Designing a nanobody against an Exiguobacterium DUF2922 protein

This site poses a problem of mixed chemistry. Greasy side chains from helices, strands and a loop lie near polar residues and backbone groups. A binder covering such a surface must fit the nonpolar parts without stranding polar groups that would otherwise bond to water. The target is a DUF2922 domain-containing protein from Exiguobacterium, possibly just one domain of it, and the binder is a nanobody.

Target sequence: MTDTKLEISFLDAFHKVVRFRLNNVKQPVDTQKVEALADFMVANDPLAKNVMEWTEIKMIEGTQTVLSEK

Starting nanobody: EVQLLESGGGLVQAGDSLRLSCAASGRTLSTFWMGWFRQAPGKEREFVAAIFLPLDSTYYADSVKGRFTISRDNAKNTVYLQMNSLKPEDTAIYYCAARRPLFDDSYGRAEYYDYWGQGTQVTVSS

In silico complex, binder last:
């Protein structure tokens, strides 16, 4: 089973990285909508983390193999 | 502050369909998650469905997958729960909930939702 995450990276006012992640995102993802979300988060700071700009939007994919179950 | 108002509950027969609505008002621009939870008498609130509004990503409890569909109306700040093939086990008070974005993806955990409606009763008779 593939576990896909969306990650948006930001810089705060101190140039430290702040990341927003959404798990279990189905592909394909509309890049224009994600960029609009990232722009909104910079403009409105809804996470209250003092983000100043977004720097990267990426999809992170992983495969999980069950080794044991009971 | 966000206010949520559910509607569409009622008494139906097993196998019927019913559509719940949740109208959101107030400061809705930062409420990225909306979801439905339900609570039968004497039981804990149970996750039903959630939607991440910026991307229309939808999530369902296993007990309702394939029968229930969460959707939204962009023009009306309204989220819907279409409930098909209803069973007596679906009988509960259904609550609409909303939360601000968090850094983790805890869409199924009621304790992370900031705003709640008053609930609407759904009763499914056999």
């Amino acid at each position: 089973m593939t576990d896909t995450k969306l990650e948006i990276s930001f810089l705060d006012a101190f140039h430290k990285v702040v990341r927003f992640r959404l798990n279990n995102v189905k592909q394909p993802v509309d890049t224009q909508k994600v960029e609009a979300l990232a722009d909104f988060m910079v403009a409105n700071d809804p996470l209250a983390k003092n983000v100043m700009e977004w720097t990267e939007i990426k999809m992170i994919e992983g495969t999980q193999t069950v080794l044991s179950e009971k | 502050e966000v206010q949520l108002l559910e509607s569409g509950g009622g008494l139906v027969q097993a196998g019927d369909s019913l559509r719940l609505s949740c109208a959101a008002s107030g400061r809705t621009l930062s409420t990225f998650w909306m979801g439905w939870f339900r609570q039968a008498p004497g039981k804990e609130r149970e996750f039903v469905a959630a939607i991440f509004l910026p991307l229309d990503s939808t999530y369902y409890a296993d007990s309702v997958k394939g029968r229930f569909t969460i959707s939204r109306d962009n023009a009306k700040n309204t989220v819907y729960l279409q409930m098909n093939s209803l069973k007596p086990e679906d009988t509960a008070i259904y609550y609409c909930a909303a939360r601000r974005p968090l850094f983790d993806d805890s869409y199924g955990r009621a304790e992370y939702y900031d705003y709640w409606g008053q609930g609407t009763q759904v009763t499914v008779s056999s």

All structures here are predictions, and every gain or loss in binding is a computer's judgment of the modelled interface, never a measurement. Numbering runs sequentially along each chain rather than by an antibody convention. Mutations are always in the nanobody, and each mutant is compared with the parent sequence, the best design up to that point.

1. Ser30Tyr changes a residue in the first binding loop, CDR1, that only grazes target Phe40 and Pro46. Predicted binding is stronger, and this mutant becomes the parent sequence. Tyrosine rests against target Phe40, Asn44 and Pro46 and hydrogen-bonds to the Asn44 backbone. Its broad ring probably covers helix surface that serine cannot reach.

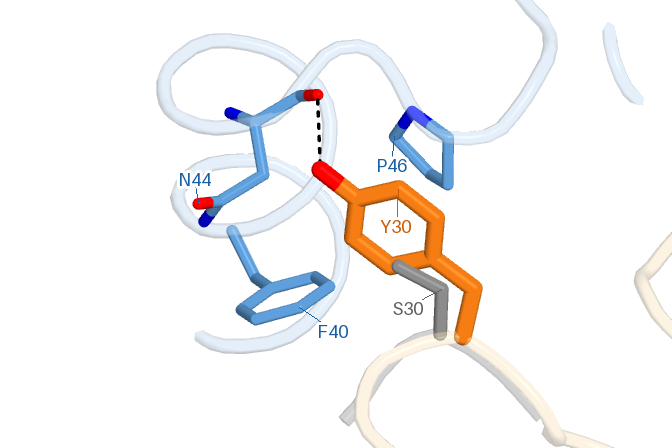
Ser30Tyr beside target Phe40, Asn44 and Pro46, with the old side chain gray, the new one orange and target residues blue. In every panel, a dashed line is a polar contact in that particular model; only those that persist from model to model count as bonds in the text.

2. Phe32Leu/Pro101Leu/Tyr107Gly replaces a CDR1 contact with target Leu37 and Phe40, and CDR3 contacts with target Leu47 and Asn24, respectively. The combination is predicted to be helpful and is carried forward. Leu32 meets target Phe40 and Pro46, Leu101 meets Pro46, and Gly107 has no steady partner. Nanobody Leu102 now reaches target Phe20 and Met41, although Tyr30 loses its hydrogen bond. The loops may settle better into the hydrophobic surface, but no single mutation can take the credit.

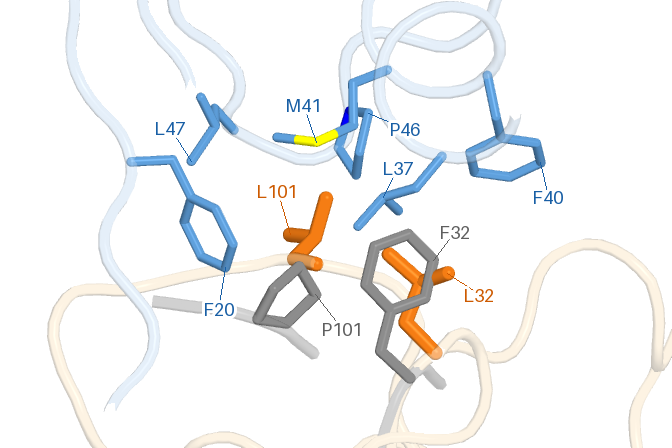
Phe32Leu and Pro101Leu with target Phe20, Leu37, Phe40, Met41, Pro46 and Leu47.

3. Leu32Met/Ser57Asp/Leu102Gly alters all three loops. Leu32 lies on target Phe40 and Pro46, while Ser57 brushes Leu22 and Val25. Leu102 contacts target Phe20, Met41, Pro46 and Leu47, and its backbone hydrogen-bonds to that of Pro46. Predicted binding is weaker, so the parent sequence stays. The nanobody shifts, and none of the new residues holds a steady contact. Stripping away the well-surrounded Leu102 side chain is a plausible cause.

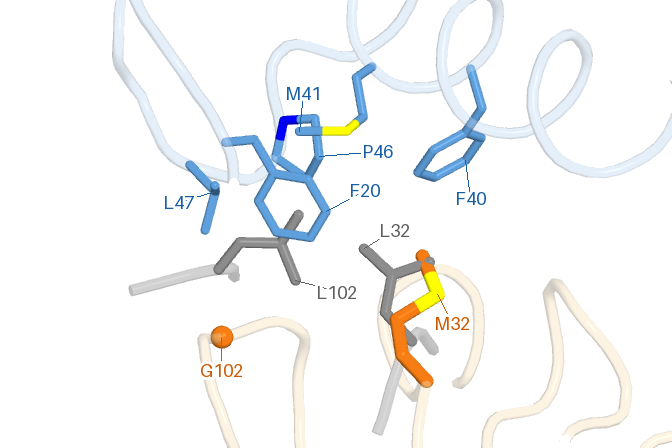
Leu102Gly and Leu32Met with target Phe20, Phe40, Met41, Pro46 and Leu47.

4. Phe52Ile/Thr58Ser/Arg100Ile replaces a CDR2 ring lying against target Leu22 and Leu37, a threonine with no steady partner, and an arginine skimming Pro46. The set is predicted to be very harmful and is discarded. No reliable binding position emerges. Isoleucine may be unable to bridge the target's strand and helix as phenylalanine does.

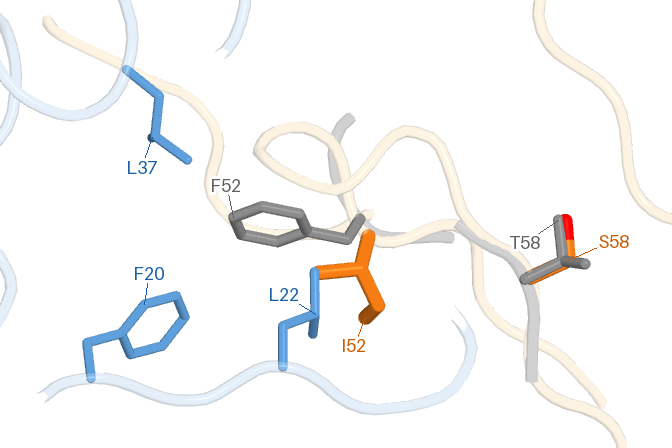
Phe52Ile and Thr58Ser, overlaid on the parent's pose, near target Phe20, Leu22 and Leu37.

5. Tyr30Ser, on its own, takes away the ring resting on target Phe40 and Asn44. Predicted binding is far weaker, with no dependable pose, and tyrosine stays. Since the Tyr30 hydrogen bond is already absent from the parent sequence, ring packing is probably what matters.

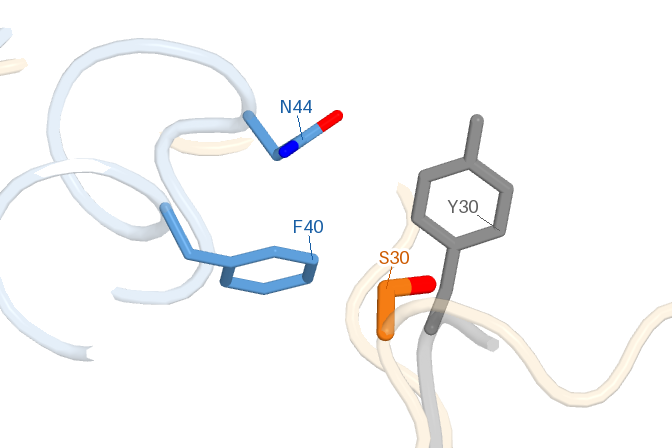
Tyr30Ser, overlaid on the parent's pose, beside target Phe40 and Asn44.

6. Tyr30Ser/Leu32Phe/Leu101Pro restores starting residues at positions touching target Phe40, Asn44 and Pro46. The mutant is rejected, with much weaker predicted binding. Phe32 spreads across target Leu37, Phe40, Met41 and Pro46, and nanobody Asp56 forms a salt bridge with target Lys33. These gains apparently cannot offset losing the tyrosine ring and Leu102's hold on target Phe20 and Met41.

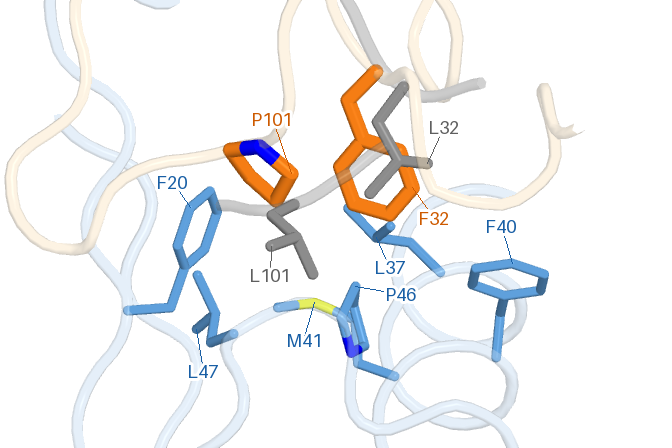
Leu32Phe and Leu101Pro with target Phe20, Leu37, Phe40, Met41, Pro46 and Leu47.

7. Tyr30Arg/Ser57Glu/Leu101Asp puts charges where the nanobody touches target Phe40 and Asn44, grazes Leu22 and Val25, and touches Pro46, respectively. This is predicted to be very harmful, and the parent sequence stands. Arg30 and Glu57 hydrogen-bond to the backbones of target Asp45 and Lys26, but Asp101 finds no steady partner and Leu102 loses its backbone bond. The new polar contacts seem a poor trade for the lost packing.

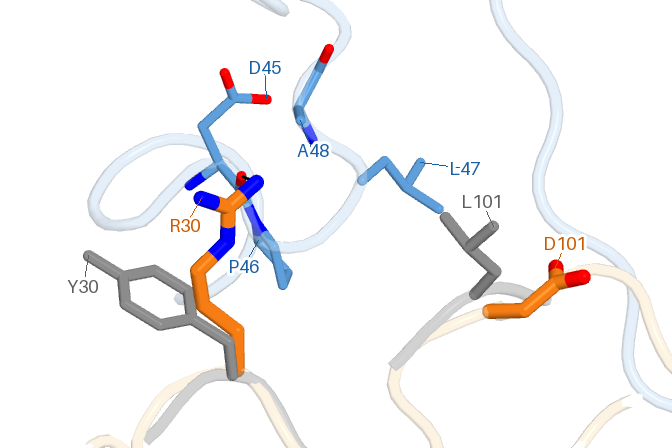
Tyr30Arg and Leu101Asp near target Asp45, Pro46, Leu47 and Ala48, with the parent overlaid on the new pose.

8. Tyr30Ser/Leu102Pro/Ser106Gly changes the ring on target Phe40, the leucine bonded to the Pro46 backbone, and a serine without steady contacts. Predicted binding falls sharply, and the mutant is dropped. It has no convincing pose. Proline lacks a backbone NH to donate, but Tyr30Ser alone could explain the result.

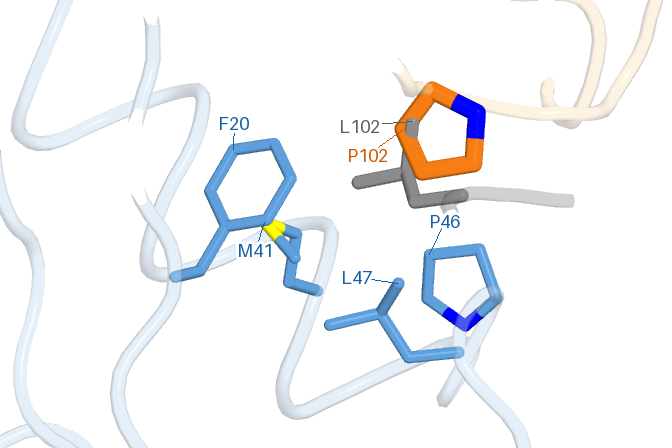
Leu102Pro with target Phe20, Met41, Pro46 and Leu47.

9. Tyr30Ser/Pro54Val/Glu111Ser combines the same CDR1 mutation with changes to a proline on target Leu37 and a glutamate with no steady partner. Predicted binding is far weaker, leaving the parent sequence in place. No trustworthy pose appears, and Tyr30Ser masks whatever the other mutations do.

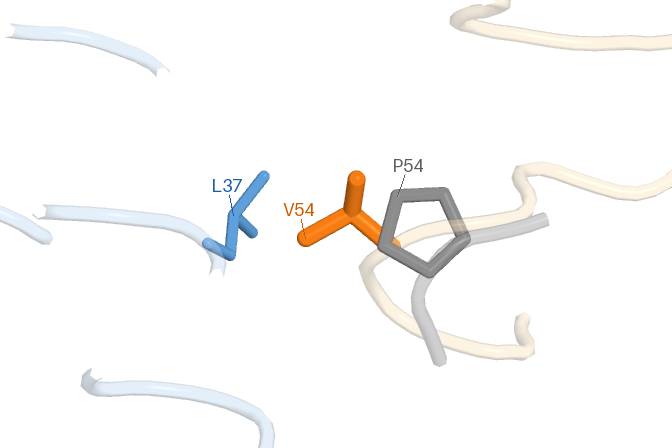
Pro54Val, overlaid on the parent's pose, beside target Leu37.

10. Leu32Ser/Thr58Leu/Arg100Pro alters the leucine on target Phe40 and Pro46, the threonine without steady contacts, and the arginine grazing Pro46. Together they are predicted to be very harmful and are not kept. The nanobody cannot be placed reliably. Serine may leave nonpolar surface uncovered, or proline may distort CDR3.

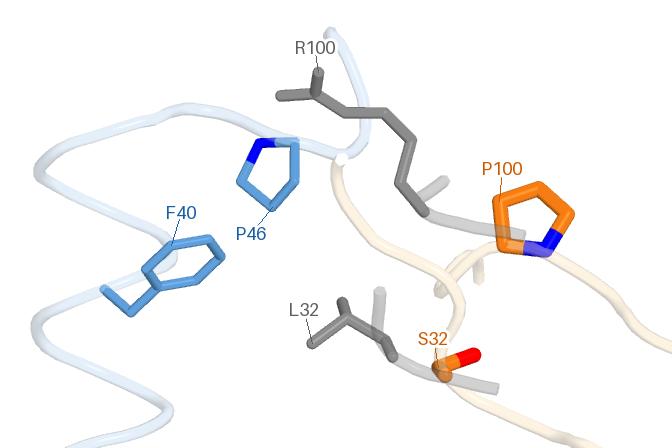
Leu32Ser and Arg100Pro with target Phe40 and Pro46.

11. Leu101Met swaps one nonpolar side chain for another against target Pro46. It is predicted to be harmless but no real gain, so leucine remains. Methionine keeps that contact and also reaches target Ala48, suggesting that extra packing here is worth little.

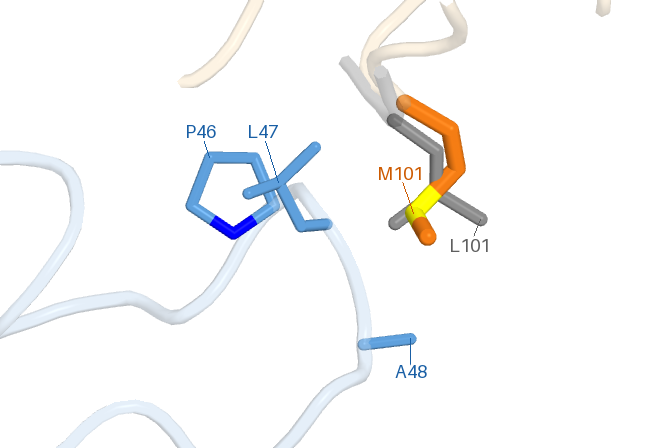
Leu101Met beside target Pro46, Leu47 and Ala48.

12. Pro54Val changes only the CDR2 proline lying on target Leu37. Predicted binding is weaker, and proline stays. Valine touches the same residue, so the contacts do not explain the loss. Proline's rigid ring may help hold the loop in shape.

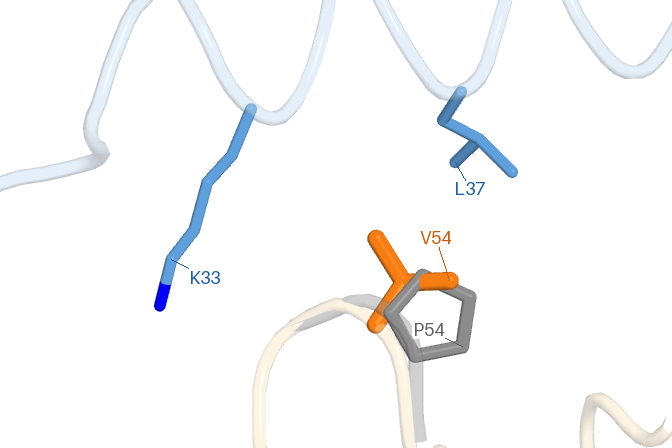
Pro54Val near target Lys33 and Leu37.

13. Leu29Pro/Ser57Asn/Leu101Asn replaces light touches on target Phe40 and on Leu22 and Val25, along with the leucine contact to Pro46. Predicted binding is stronger, making this the new parent sequence. Asn57 lies against target Val25 and hydrogen-bonds to the backbones of Asn24 and Lys26, while nanobody Phe103 gains contacts with target Leu47 and Ala48. Pro29 and Asn101 touch little or nothing. Asparagine's amide, both donor and acceptor, plausibly suits the backbone near position 57, though that mutation is not tested alone.

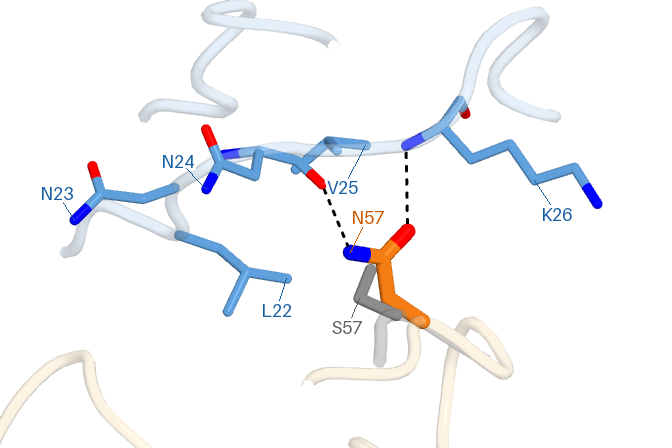
Ser57Asn beside target Leu22, Asn23, Asn24, Val25 and Lys26.

14. Tyr30Phe/Asn57Tyr/Tyr59Thr alters the ring on target Phe40, the amide bonded to Asn24 and Lys26, and a tyrosine that contacts Asn23 and bonds to its backbone. The mutant is set aside, as predicted binding is much weaker. Phe30 still covers target Phe40. Tyr57 takes over the Asn23 bond, but the Asn24 and Lys26 bonds vanish and Thr59 has no steady contact. Nanobody Trp33 and Phe103 also lose packing, so the CDR2 changes may unsettle the wider fit.

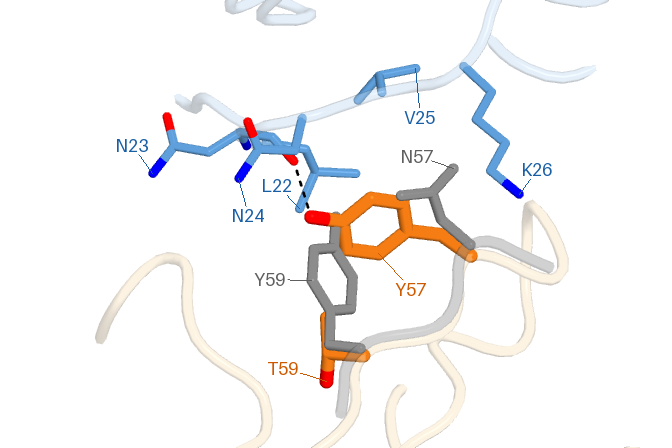
Asn57Tyr and Tyr59Thr with target residues Leu22 through Lys26.

15. Phe52Leu/Leu102Phe/Phe103Trp shrinks the residue on target Leu22 and Leu37, and enlarges those on Phe20, Met41 and the Pro46–Ala48 loop. It is predicted to be very harmful and goes no further. No credible pose is found. Although every replacement is hydrophobic, they may leave a gap under CDR2 or crowd CDR3.

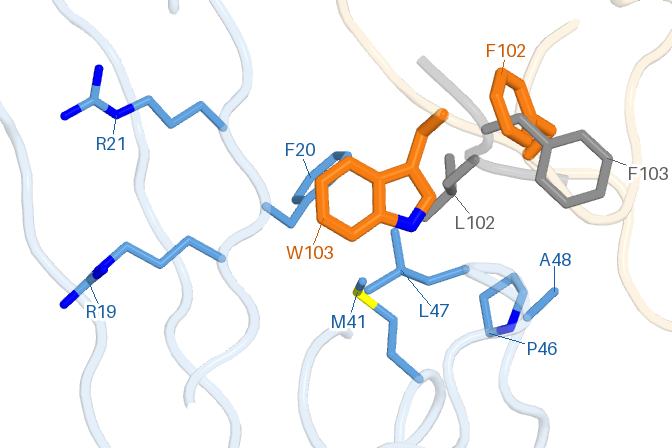
Phe103Trp and Leu102Phe with target residues including Phe20, Met41, Pro46, Leu47 and Ala48.

16. Tyr59Phe/Leu102Val/Phe103Leu trims the tyrosine bonded to target Asn23, the leucine reaching Phe20 and Met41, and the ring on Leu47 and Ala48. Predicted binding is far weaker, and the parent sequence is retained. Phe59 loses the hydrogen bond, Val102 keeps its backbone bond but misses target Met41, and Leu103 only skims the target loop. These small losses probably add up.

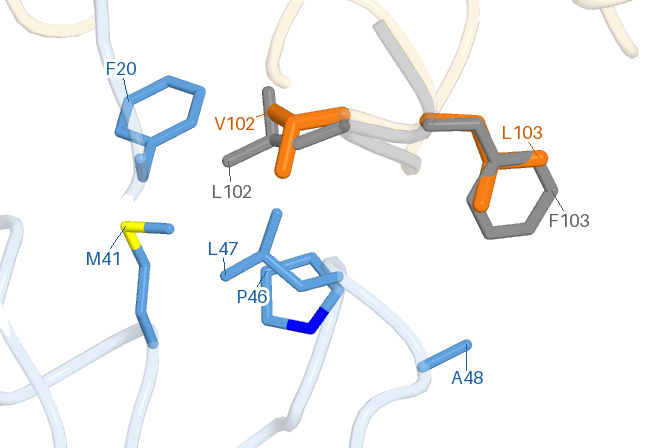
Leu102Val and Phe103Leu with target Phe20, Met41, Pro46, Leu47 and Ala48.

17. Tyr30Ser/Asn57Ser/Leu102Ile changes the contacts with target Phe40, with the Asn24 and Lys26 backbones, and with the patch around Phe20 and Met41. The combination is predicted to be very harmful and is rejected. It yields no reliable pose. With both the ring and the amide gone, isoleucine cannot be judged separately.

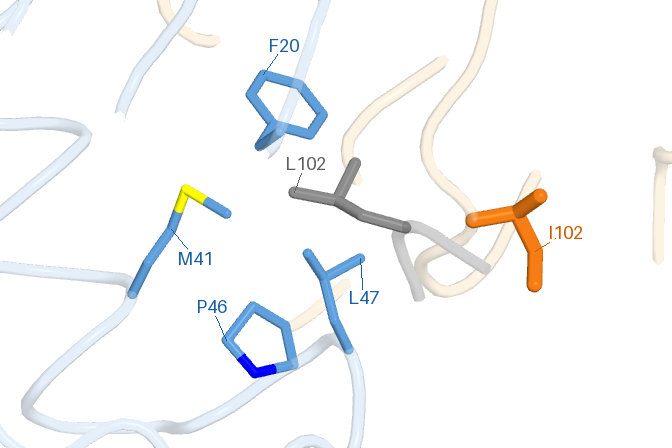
Leu102Ile with target Phe20, Met41, Pro46 and Leu47.

The best design overall is mutant 13, which differs from the start by Leu29Pro/Ser30Tyr/Phe32Leu/Ser57Asn/Pro101Asn/Tyr107Gly. Its predicted binding is far stronger than the starting nanobody's, though the modelled interface is only moderately certain.

Final nanobody: EVQLLESGGGLVQAGDSLRLSCAASGRTPYTLWMGWFRQAPGKEREFVAAIFLPLDNTYYADSVKGRFTISRDNAKNTVYLQMNSLKPEDTAIYYCAARRNLFDDSGGRAEYYDYWGQGTQVTVSS

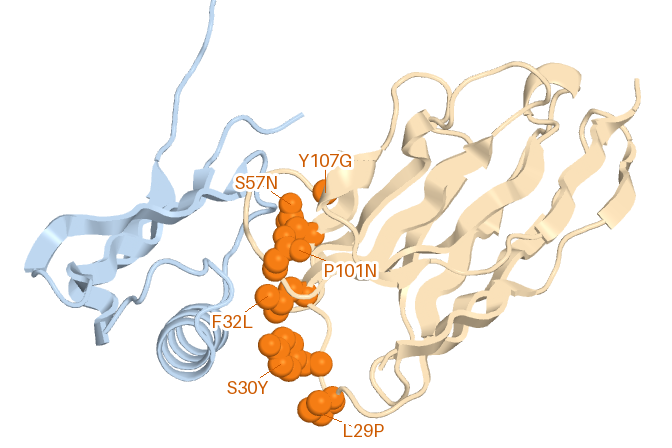
The final complex, with the target pale blue, the nanobody pale orange and side chains that differ from the start as orange spheres.

For this target, the predictions favor well-fitted hydrophobic packing bordered by hydrogen bonds to backbone. The clearest preferences, each tested alone, are tyrosine over serine at nanobody position 30, covering target Phe40, and proline over valine at 54, against Leu37.

Combined mutations give less certain support for the rest. They favor leucine at 102, among target Phe20, Met41, Pro46 and Leu47, with its backbone bonded to Pro46. They also favor Leu32 on target Phe40 and Pro46, Phe52 across Leu22 and Leu37, and Phe103 on Leu47 and Ala48. Along the target backbone from Asn23 to Lys26, they favor a neutral amide at 57 and a tyrosine hydroxyl at 59. Position 101 appears more forgiving, accepting leucine, methionine or asparagine.

The predictions argue against shrinking the ring at 30, reshaping the side chains at 52, 102 and 103, or trading nonpolar packing for charged groups, even when those groups bring new hydrogen bonds.